# A nanobody against Paramecium inosine triphosphate pyrophosphatase

This site on inosine triphosphate pyrophosphatase from Paramecium is a chemical patchwork. Its helices and loops place charged and polar groups beside a few hydrophobic side chains. A binder has to cover the nonpolar surface while replacing the hydrogen bonds that the polar groups would otherwise make with water.

Every structure and outcome here is computed, and none has been measured.

Target sequence: MRKVIYLYTKLAPKKHTIILCTGNKNKLKEFIQIMGDQFHIDSEPVDLPELQGPPLQIAKEKALLAYEKMGKACVTEDTSLCFNALNGMPGPYVKWFLDAAGPEGLSKMLDGFEDKTGYAQCILSYMGPELKEPLQFVGQTQGVIVRPRGPRNFGWDPIFQPDGYTDTYAEMDKDVKNKISHRLKAIQKFIDHFLVN

Starting nanobody: EVQLVESGGGVVQPGGSLRLSCVASRIIVSLRYMAWYRQTPGNQRDWLATINALGETNYADSVKGRFTVSRDNAKNTVYLQMNSLRPEDTALYYCRDSWYGYWGQGTLVTVSS

The two are predicted to dock like this:
């Protein structure tokens, strides 16, 4: 099985199919933009609970639940925005903060702290019938938290300014963002695992 | 599947008012960060206004003081009240769920004498 898969991939670069378990159109759009034509992407929204815990544990449990509901190999994606002054919070709970207070309120959480640094994190979790536990691929992009700038097209993008740039994610050209983002970095690790190895 | 349906557009004279509606299905607008945009032909969609779950609102400078976003939770509807309309407000108007990325189909507003 393993040798046949490697040989097939190496000799005939056929697109593998990925089922991404998401109802989030923003995540799906970025995932497709980053993957290009390396994979064939199907998506399926799966109703999953909002879990508590460390980010890797949350991502692991969501992948197991998605696999149980799907009955076949699939990928889940977990996004965090992590403030260093708050020891990684809001982390995986960032959606709740954004819904409640918007990027405006979220950026103000650091007003009492001198350290404005943080990181965006993407965890891709693959679960398939060959595995006892999900494989997890983590991508991070370092930056600073600022008052919102740019379009409110995607969540907290207006408040995250990656290191080395003067633009927030929201102000960036999407092609530029997708070449340096936390999502790209997680996806590249996923690609390296499944297409190279 | 989430759907957002805008309505209430039309033709109005400068200085006039319109109220746009955005009815949502399969999301609860009172729990979401919702936004209004507009688009003129050949241009990208411009952000106008937002309302968060706490009811706090924010506006782009171009519409601040003239436009008001609100919602009716019982009708699962977000509104954009547009006052003191100008010819440059002529555009296709959209509502959007910013986290999940759903767009409506848009409603046309034309401001002309």
């Amino acid at each position: 099985m393993r040798k046949v898969i490697y040989l097939y991939t190496k000799l005939a670069p056929k697109k593998h199919t990925i089922i991404l378990c998401t109802g989030n159109k923003n995540k799906l759009k970025e995932f497709i933009q980053i993957m290009g034509d390396q994979f064939h992407i199907d998506s399926e929204p799966v109703d999953l609970p909002e879990l508590q815990g460390p980010p890797l544990q949350i991502a692991k449990e969501k992948a197991l639940l998605a696999y149980e509901k799907m009955g076949k190999a699939c990928v889940t994606e977990d996004t965090s925005l992590c403030f260093n002054a708050l020891n990684g919070m809001p982390g995986p709970y960032v959606k709740w903060f954004l819904d409640a207070a918007g990027p405006e309120g979220l950026s103000k959480m650091l007003d009492g702290f001198e350290d404005k640094t943080g990181y965006a994190q993407c965890i891709l979790s693959y679960m398939g019938p060959e595995l006892k536990e999900p494989l997890q691929f983590v991508g991070q992009t370092q930056g600073v938290i600022v008052r919102p700038r740019g379009p409110r097209n995607f969540g907290w993008d207006p408040i995250f300014q990656p290191d080395g740039y003067t633009d927030t994610y929201a102000e960036m050209d999407k092609d530029v963002k997708n070449k340096i983002s936390h999502r790209l970095k997680a996806i590249q690790k996923f690609i390296d695992h499944f297409l190279v190895n | 599947e989430v759907q957002l349906v805008e309505s209430g557009g039309g033709v109005v004279q400068p200085g006039g008012s319109l109220r746009l509606s955005c009815v949502a299905s399969r999301i609860i607008v009172s729990l979401r960060y919702m936004a209004w945009y507009r688009q003129t032909p050949g241009n990208q969609r411009d952000w106008l206004a937002t309302i968060n779950a706490l009811g706090e609102t924010n506006y782009a400078d171009s519409v601040k003081g003239r436009f008001t976003v609100s919602r009716d939770n019982a009708k699962n509807t977000v509104y954009l009240q547009m006052n003191s309309l100008r010819p440059e407000d002529t555009a296709l108007y959209y509502c959007r769920d910013s986290w999940y990325g759903y767009w409506g189909q848009g409603t046309l507003v034309t401001v002309s004498s």

Numbering runs sequentially along each chain rather than following an antibody scheme. Each step edits the template, meaning the best design so far, and is compared with it.

## Step 1

L to S at position 31, Y to M at position 33 and Y to F at position 102 together give a predicted loss.

In the template's CDR1, L31 only grazes target D99, while Y33 rests against target G102, P103 and R152. In CDR3, Y102 lies on target K25 and hydrogen-bonds to the backbone of target G23. The edits remove a ring at 33 and a hydroxyl at 102. Either could matter, but the variant cannot be placed reliably, so the cause stays open. The template is unchanged.

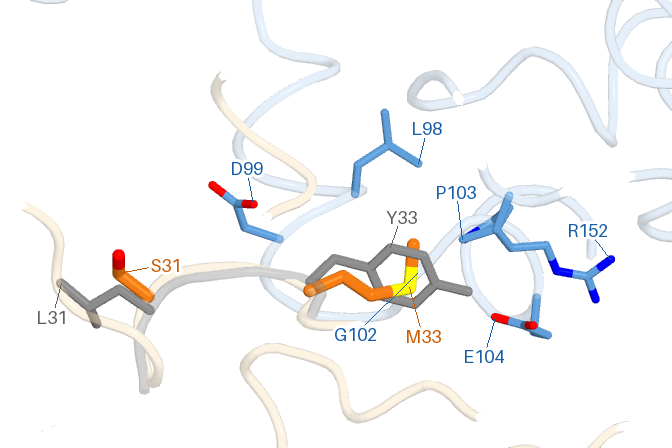
The edits at binder positions 31 and 33, overlaid on the template's pose near target L98, D99, G102, P103 and R152, with old side chains gray, new ones orange and target residues blue. Each close-up shows one of several predicted models, with close polar atoms joined by dashes; the text goes by what most predictions agree on, which may be fewer bonds.

## Step 2

A predicted loss follows from Y to F at position 33 with L to F at position 54.

The first edit keeps the ring but drops its hydroxyl. The second enlarges a CDR2 residue that touches target A100 through both packing and a backbone hydrogen bond. No dependable pose emerges to separate their effects, and neither is kept.

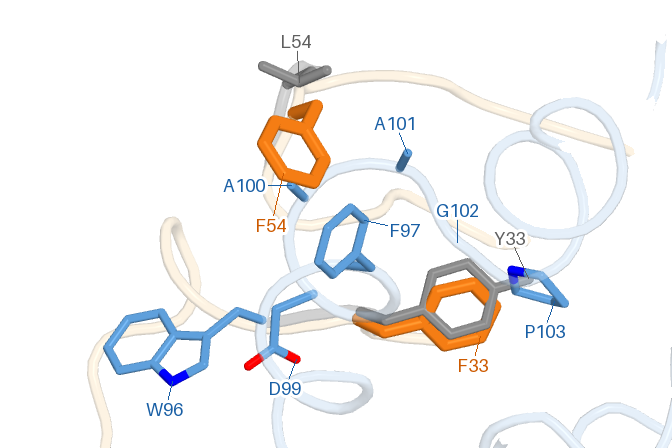
Y to F at position 33 and L to F at position 54, overlaid on the template's pose beside target D99 to P103.

## Step 3

R to H at position 32, A to R at position 53 and Y to E at position 102 add up to a predicted loss.

Binder R32 sits near target K95, a like charge that histidine should soften. Binder A53, however, nestles against target A100 and pairs its backbone with target D99, where arginine may be hard to fit. Glutamate at 102 removes the ring from target K25. With the variant's placement uncertain, these remain possibilities, and the template stands.

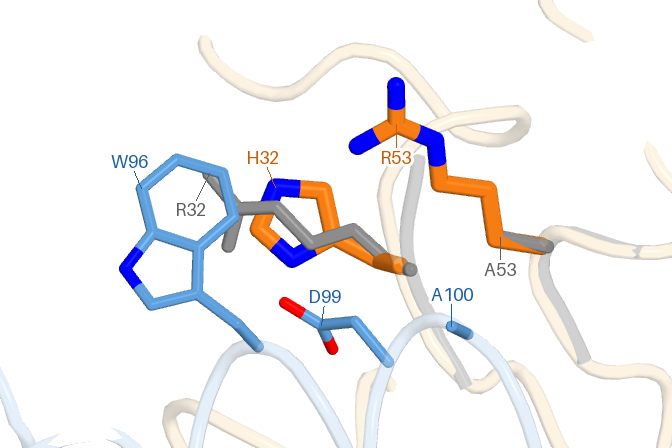
A to R at position 53 and R to H at position 32, overlaid on the template's pose near target W96, D99 and A100.

## Step 4

N to A at position 52 brings a predicted gain.

In CDR2, N52 contacts target A100 and A101 and hydrogen-bonds to the latter's backbone. Alanine keeps only the packing on A101, while a salt bridge appears between binder E56 and target K108. A methyl group may suit this alanine-lined surface better than an amide, letting the loop settle despite the lost bond. A52 enters the template.

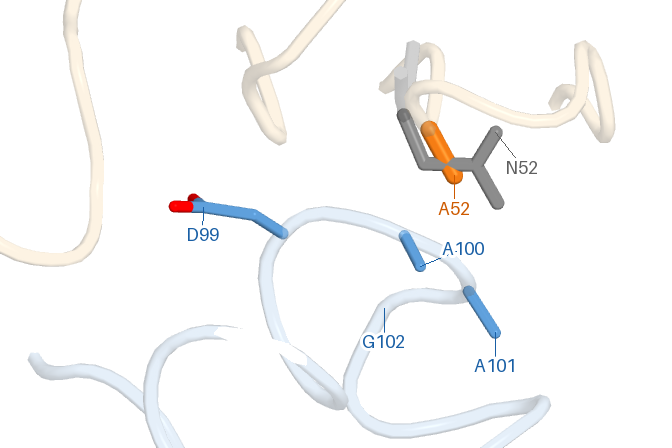
N to A at position 52, with target D99, A100, A101 and G102.

## Step 5

For Y to D at position 100, the result is a predicted loss.

This CDR3 tyrosine lies against target N24 and K95. Aspartate gives up that packing for a hydrogen bond to N24 and preserves the backbone bond to target K25. Binder W99 also reaches target W156. The new contacts apparently fail to repay the loss of the ring in this setting, so Y100 stays.

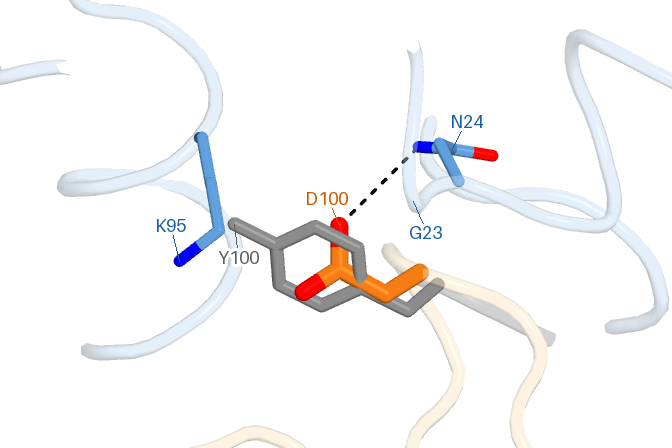
Y to D at position 100, with target G23, N24 and K95.

## Step 6

E to N at position 56, N to D at position 58 and Y to D at position 100 combine for a predicted gain.

In CDR2, position 56 trades its salt bridge with target K108 for a hydrogen bond to the backbone of target A101. Position 58 moves from touching target E104 to a salt bridge with target R152. Binder D100 behaves as in step 5. Binder Y33 loses a hydrogen bond to target E104 but picks up target L98, and binder L54 and W99 add packing on target A101 and W156, respectively.

Since D100 alone is unfavorable, the benefit probably depends on the CDR2 edits, though their shares are unknown. All three are carried forward.

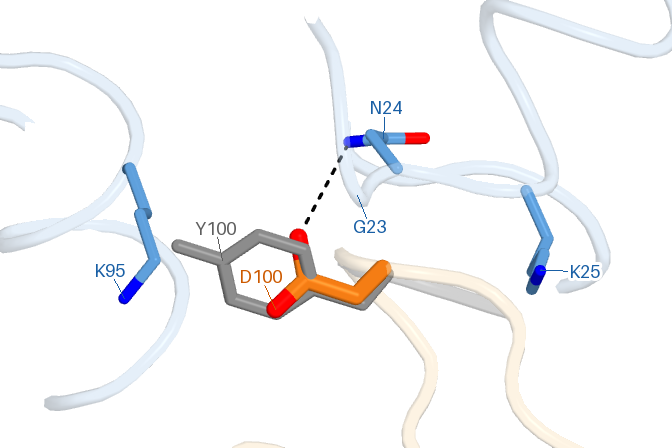
Y to D at position 100, with target G23, N24, K25 and K95.

## Step 7

A to E at position 53, L to D at position 54 and D to K at position 100 produce a large predicted loss.

Binder A53 and L54 cover target A100 with nonpolar side chains. The edits put two acids there, close to target D99, and replace the hydrogen-bond partner of target N24 with a positive charge near target K25 and K95. Repulsion and the cost of burying charge are plausible causes, but no trustworthy pose confirms them. All three edits are dropped.

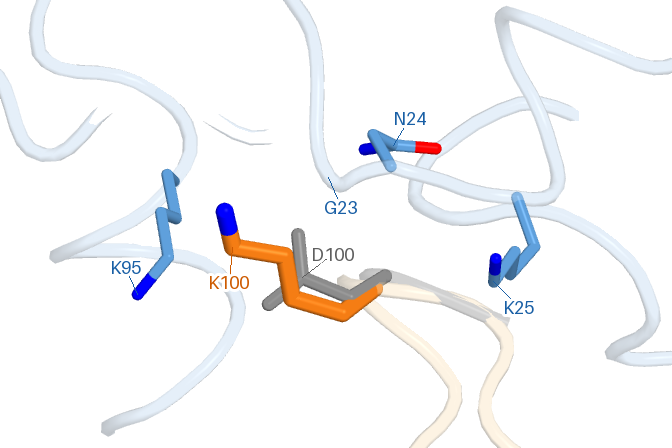
D to K at position 100, overlaid on the template's pose among target G23, N24, K25 and K95.

## Step 8

G to Q at position 101 registers a predicted loss.

The CDR3 glycine only brushes target K25 and N26, whereas glutamine packs against N26 and hydrogen-bonds to it. Binder R96 loses its own bond to that residue, however, and binder Y33 and T50 lose contact with target L98 and R152, respectively. The added side chain seems to displace more than it contributes. Glycine remains.

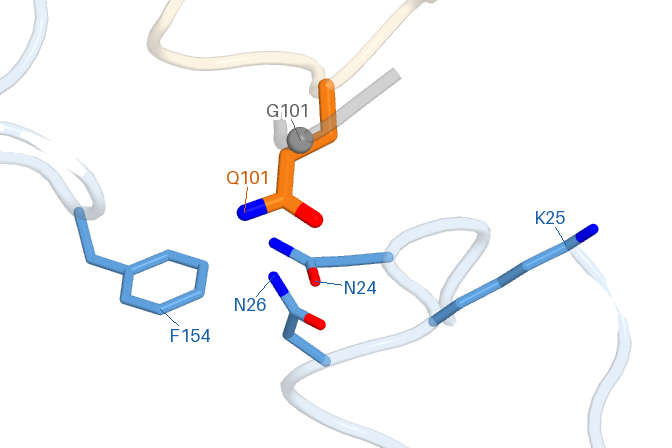
G to Q at position 101, with target N24, K25, N26 and F154.

## Step 9

With Y to N at position 102 comes a predicted gain.

The tyrosine's packing on target K25 and its bond to the target G23 backbone give way to a hydrogen bond with K25. A compact polar group appears to serve this lysine better than a ring does. N102 joins the template.

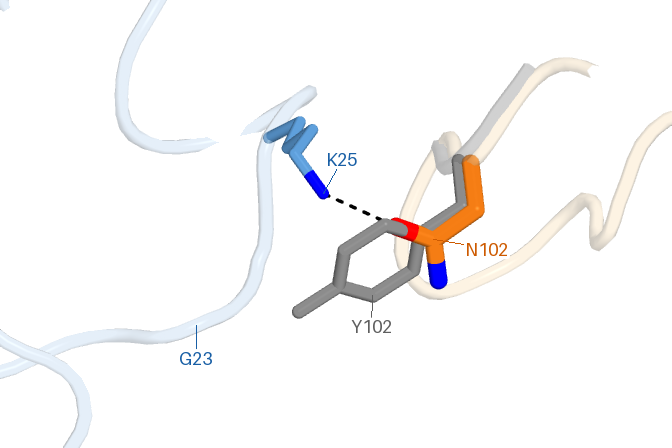
Y to N at position 102, with target G23 and K25.

## Step 10

D to Y at position 58 causes a large predicted loss.

The edit removes the carboxylate that pairs with target R152, and the complex no longer has a credible pose. This suggests the salt bridge is valuable, although tyrosine's bulk may also interfere: the starting design manages with neutral asparagine here. D58 is retained.

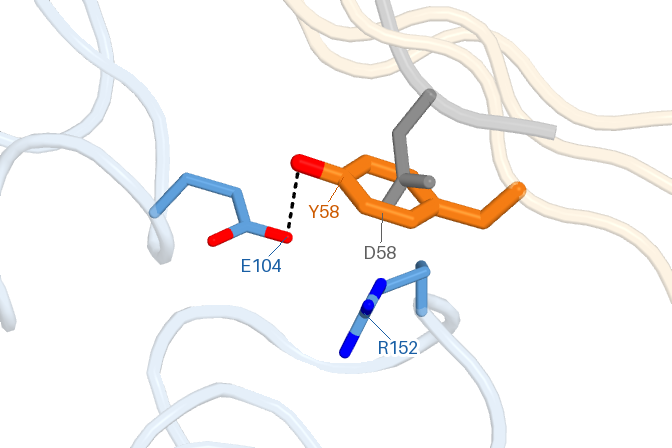
D to Y at position 58, with target E104 and R152.

## Step 11

N to D at position 102 leaves predicted binding about the same.

An acid beside target K25 might be expected to form a salt bridge, but here it only packs and the hydrogen bond disappears. Binder W47 and W99 gain contact with target P151 and F154, respectively. Against that, hydrogen bonds to target N26 and N153 are lost, and binder D97 approaches the like-charged target D99. The changes seem to cancel, and the template keeps N102.

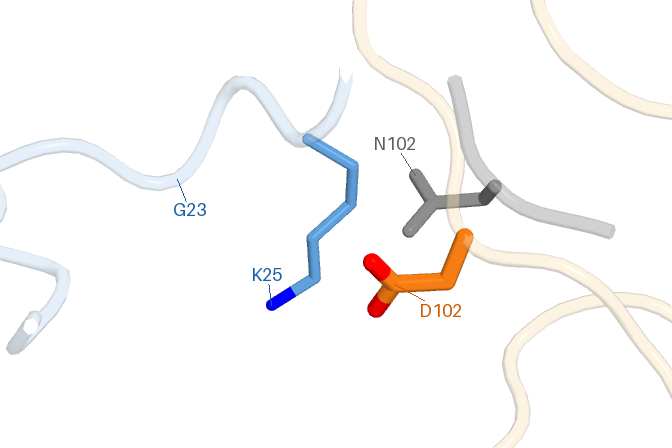
N to D at position 102, with target G23 and K25.

## Step 12

Pairing R to E at position 32 with S to N at position 98 yields a predicted gain.

In CDR3, N98 keeps serine's backbone bond to target N26 and adds hydrogen bonds to the backbones of target R152 and G155. Binder W99 extends onto target F154 and G155, and framework W47 onto target P151. Position 32 exchanges one like-charged neighbor, target K95, for another, target D99. The contacts point toward N98 as the contributor, but neither edit is tested alone. Both pass into the template.

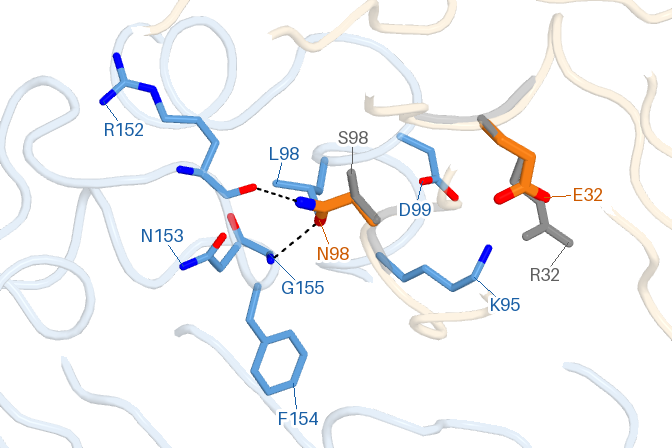
S to N at position 98 and R to E at position 32, with target K95, L98, D99 and R152 to G155.

## Step 13

L to Y at position 54 leads to a predicted loss.

The backbone bond to target A100 survives, but leucine's packing on target A100 and A101 does not. A branched aliphatic group seems to fit this small nonpolar patch better than a flat ring. Leucine stays.

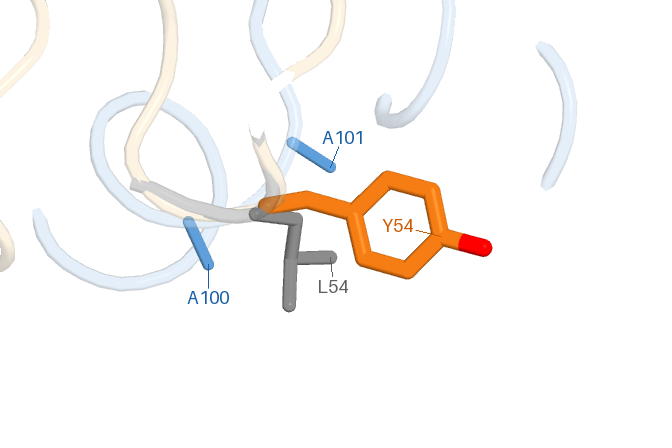
L to Y at position 54, with target A100 and A101.

## Step 14

A large predicted loss accompanies W to R at position 99.

This CDR3 tryptophan packs against target K95, L98, F154, G155 and W156, and its backbone bonds to target N24 and N26. Of these partners, arginine keeps only K95, now a like-charged neighbor. It forms a salt bridge with target D99, but binder Y33 and N98 lose hydrogen bonds and binder D58 nears the acidic target E104. One ion pair apparently cannot replace a broad hydrophobic anchor. W99 is kept.

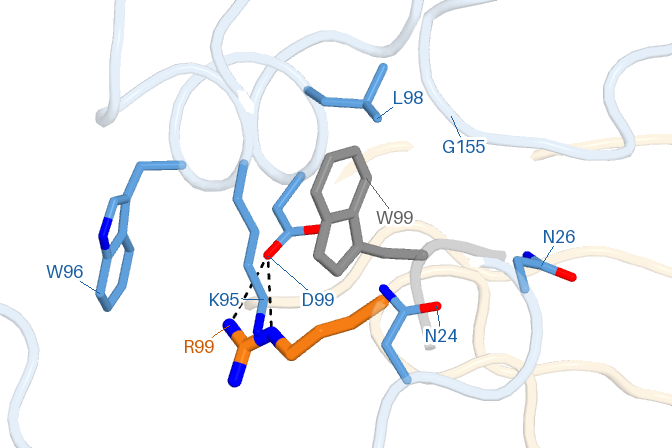
W to R at position 99, with target N24, N26, K95, L98, D99 and G155.

## Step 15

L to G at position 54 and N to S at position 56 jointly give a predicted loss.

Glycine retains the backbone bond to target A100 but has no side chain to pack. Serine hardly reaches target A101, so asparagine's hydrogen bond goes too. Neighboring binder A53 also releases target A100. Shortening both residues appears to loosen CDR2, and neither edit is adopted.

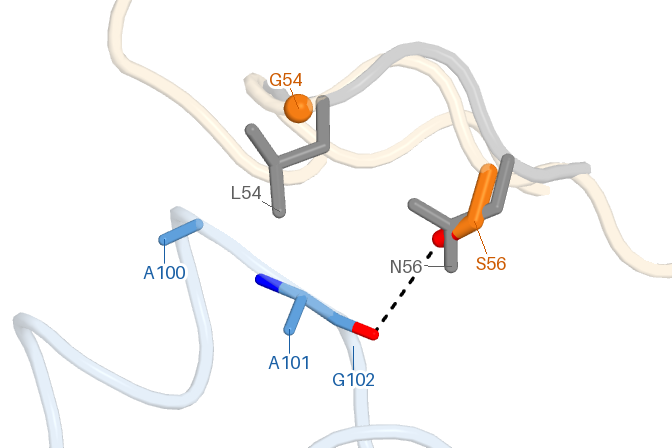
L to G at position 54 and N to S at position 56, with target A100, A101 and G102.

## Step 16

A to W at position 52 ends in a large predicted loss.

Alanine sits directly against target A101, and the tryptophan variant has no reliable pose. Together with step 4, this suggests a tight space that favors a small side chain. A52 remains.

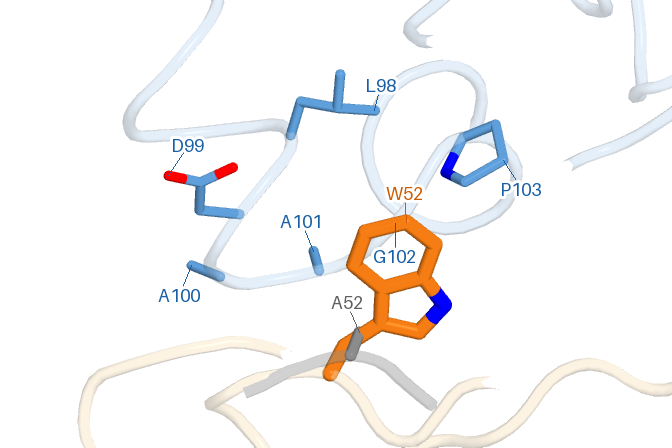
A to W at position 52, with target L98 to P103.

## The final design

The best design is the template from step 12. It shows a large predicted gain over the start and has a confidently modelled interface. It differs from the start by binder E32, A52, N56, D58, N98, D100 and N102.

Final sequence: EVQLVESGGGVVQPGGSLRLSCVASRIIVSLEYMAWYRQTPGNQRDWLATIAALGNTDYADSVKGRFTVSRDNAKNTVYLQMNSLRPEDTALYYCRDNWDGNWGQGTLVTVSS

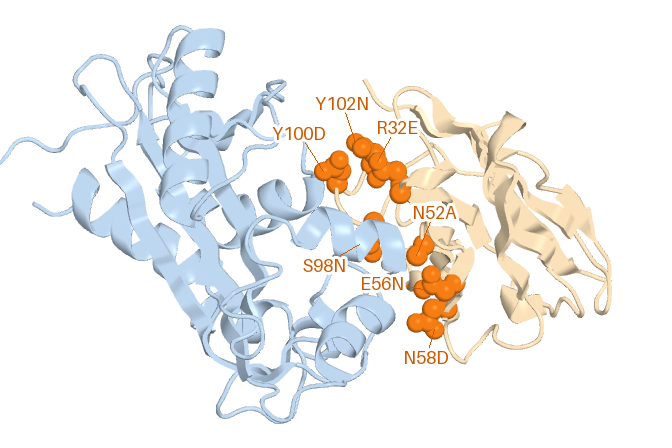
The final complex, with the target pale blue, the binder pale orange and the side chains that differ from the start as orange spheres.

## What this target wants

The predictions favor a broad aromatic anchor at binder position 99, where tryptophan spans target K95, L98 and F154 to W156. Around it, binder R96, N98, D100 and N102 supply hydrogen bonds to target N24 to N26 and the loop from target R152 to G155. Position 102 does best with a short polar residue, and position 101 prefers glycine to glutamine. D100 is supported only in combination with other edits.

Against target D99 to A101, the predictions favor close nonpolar packing and backbone hydrogen bonds, with alanine at binder positions 52 and 53, leucine at 54 and asparagine at 56. Target R152 is well matched by aspartate at binder position 58. Binder Y33 covers target L98, G102 and P103, while framework Y37 and W47 meet target P151 to N153, though none of these three is tested alone.

The edits to avoid are large rings at binder positions 52, 54 and 58, arginine in place of the anchor, and probably charges at 53 and 54. A new hydrogen bond or salt bridge is not enough for a predicted gain when it costs the packing and bonds around it.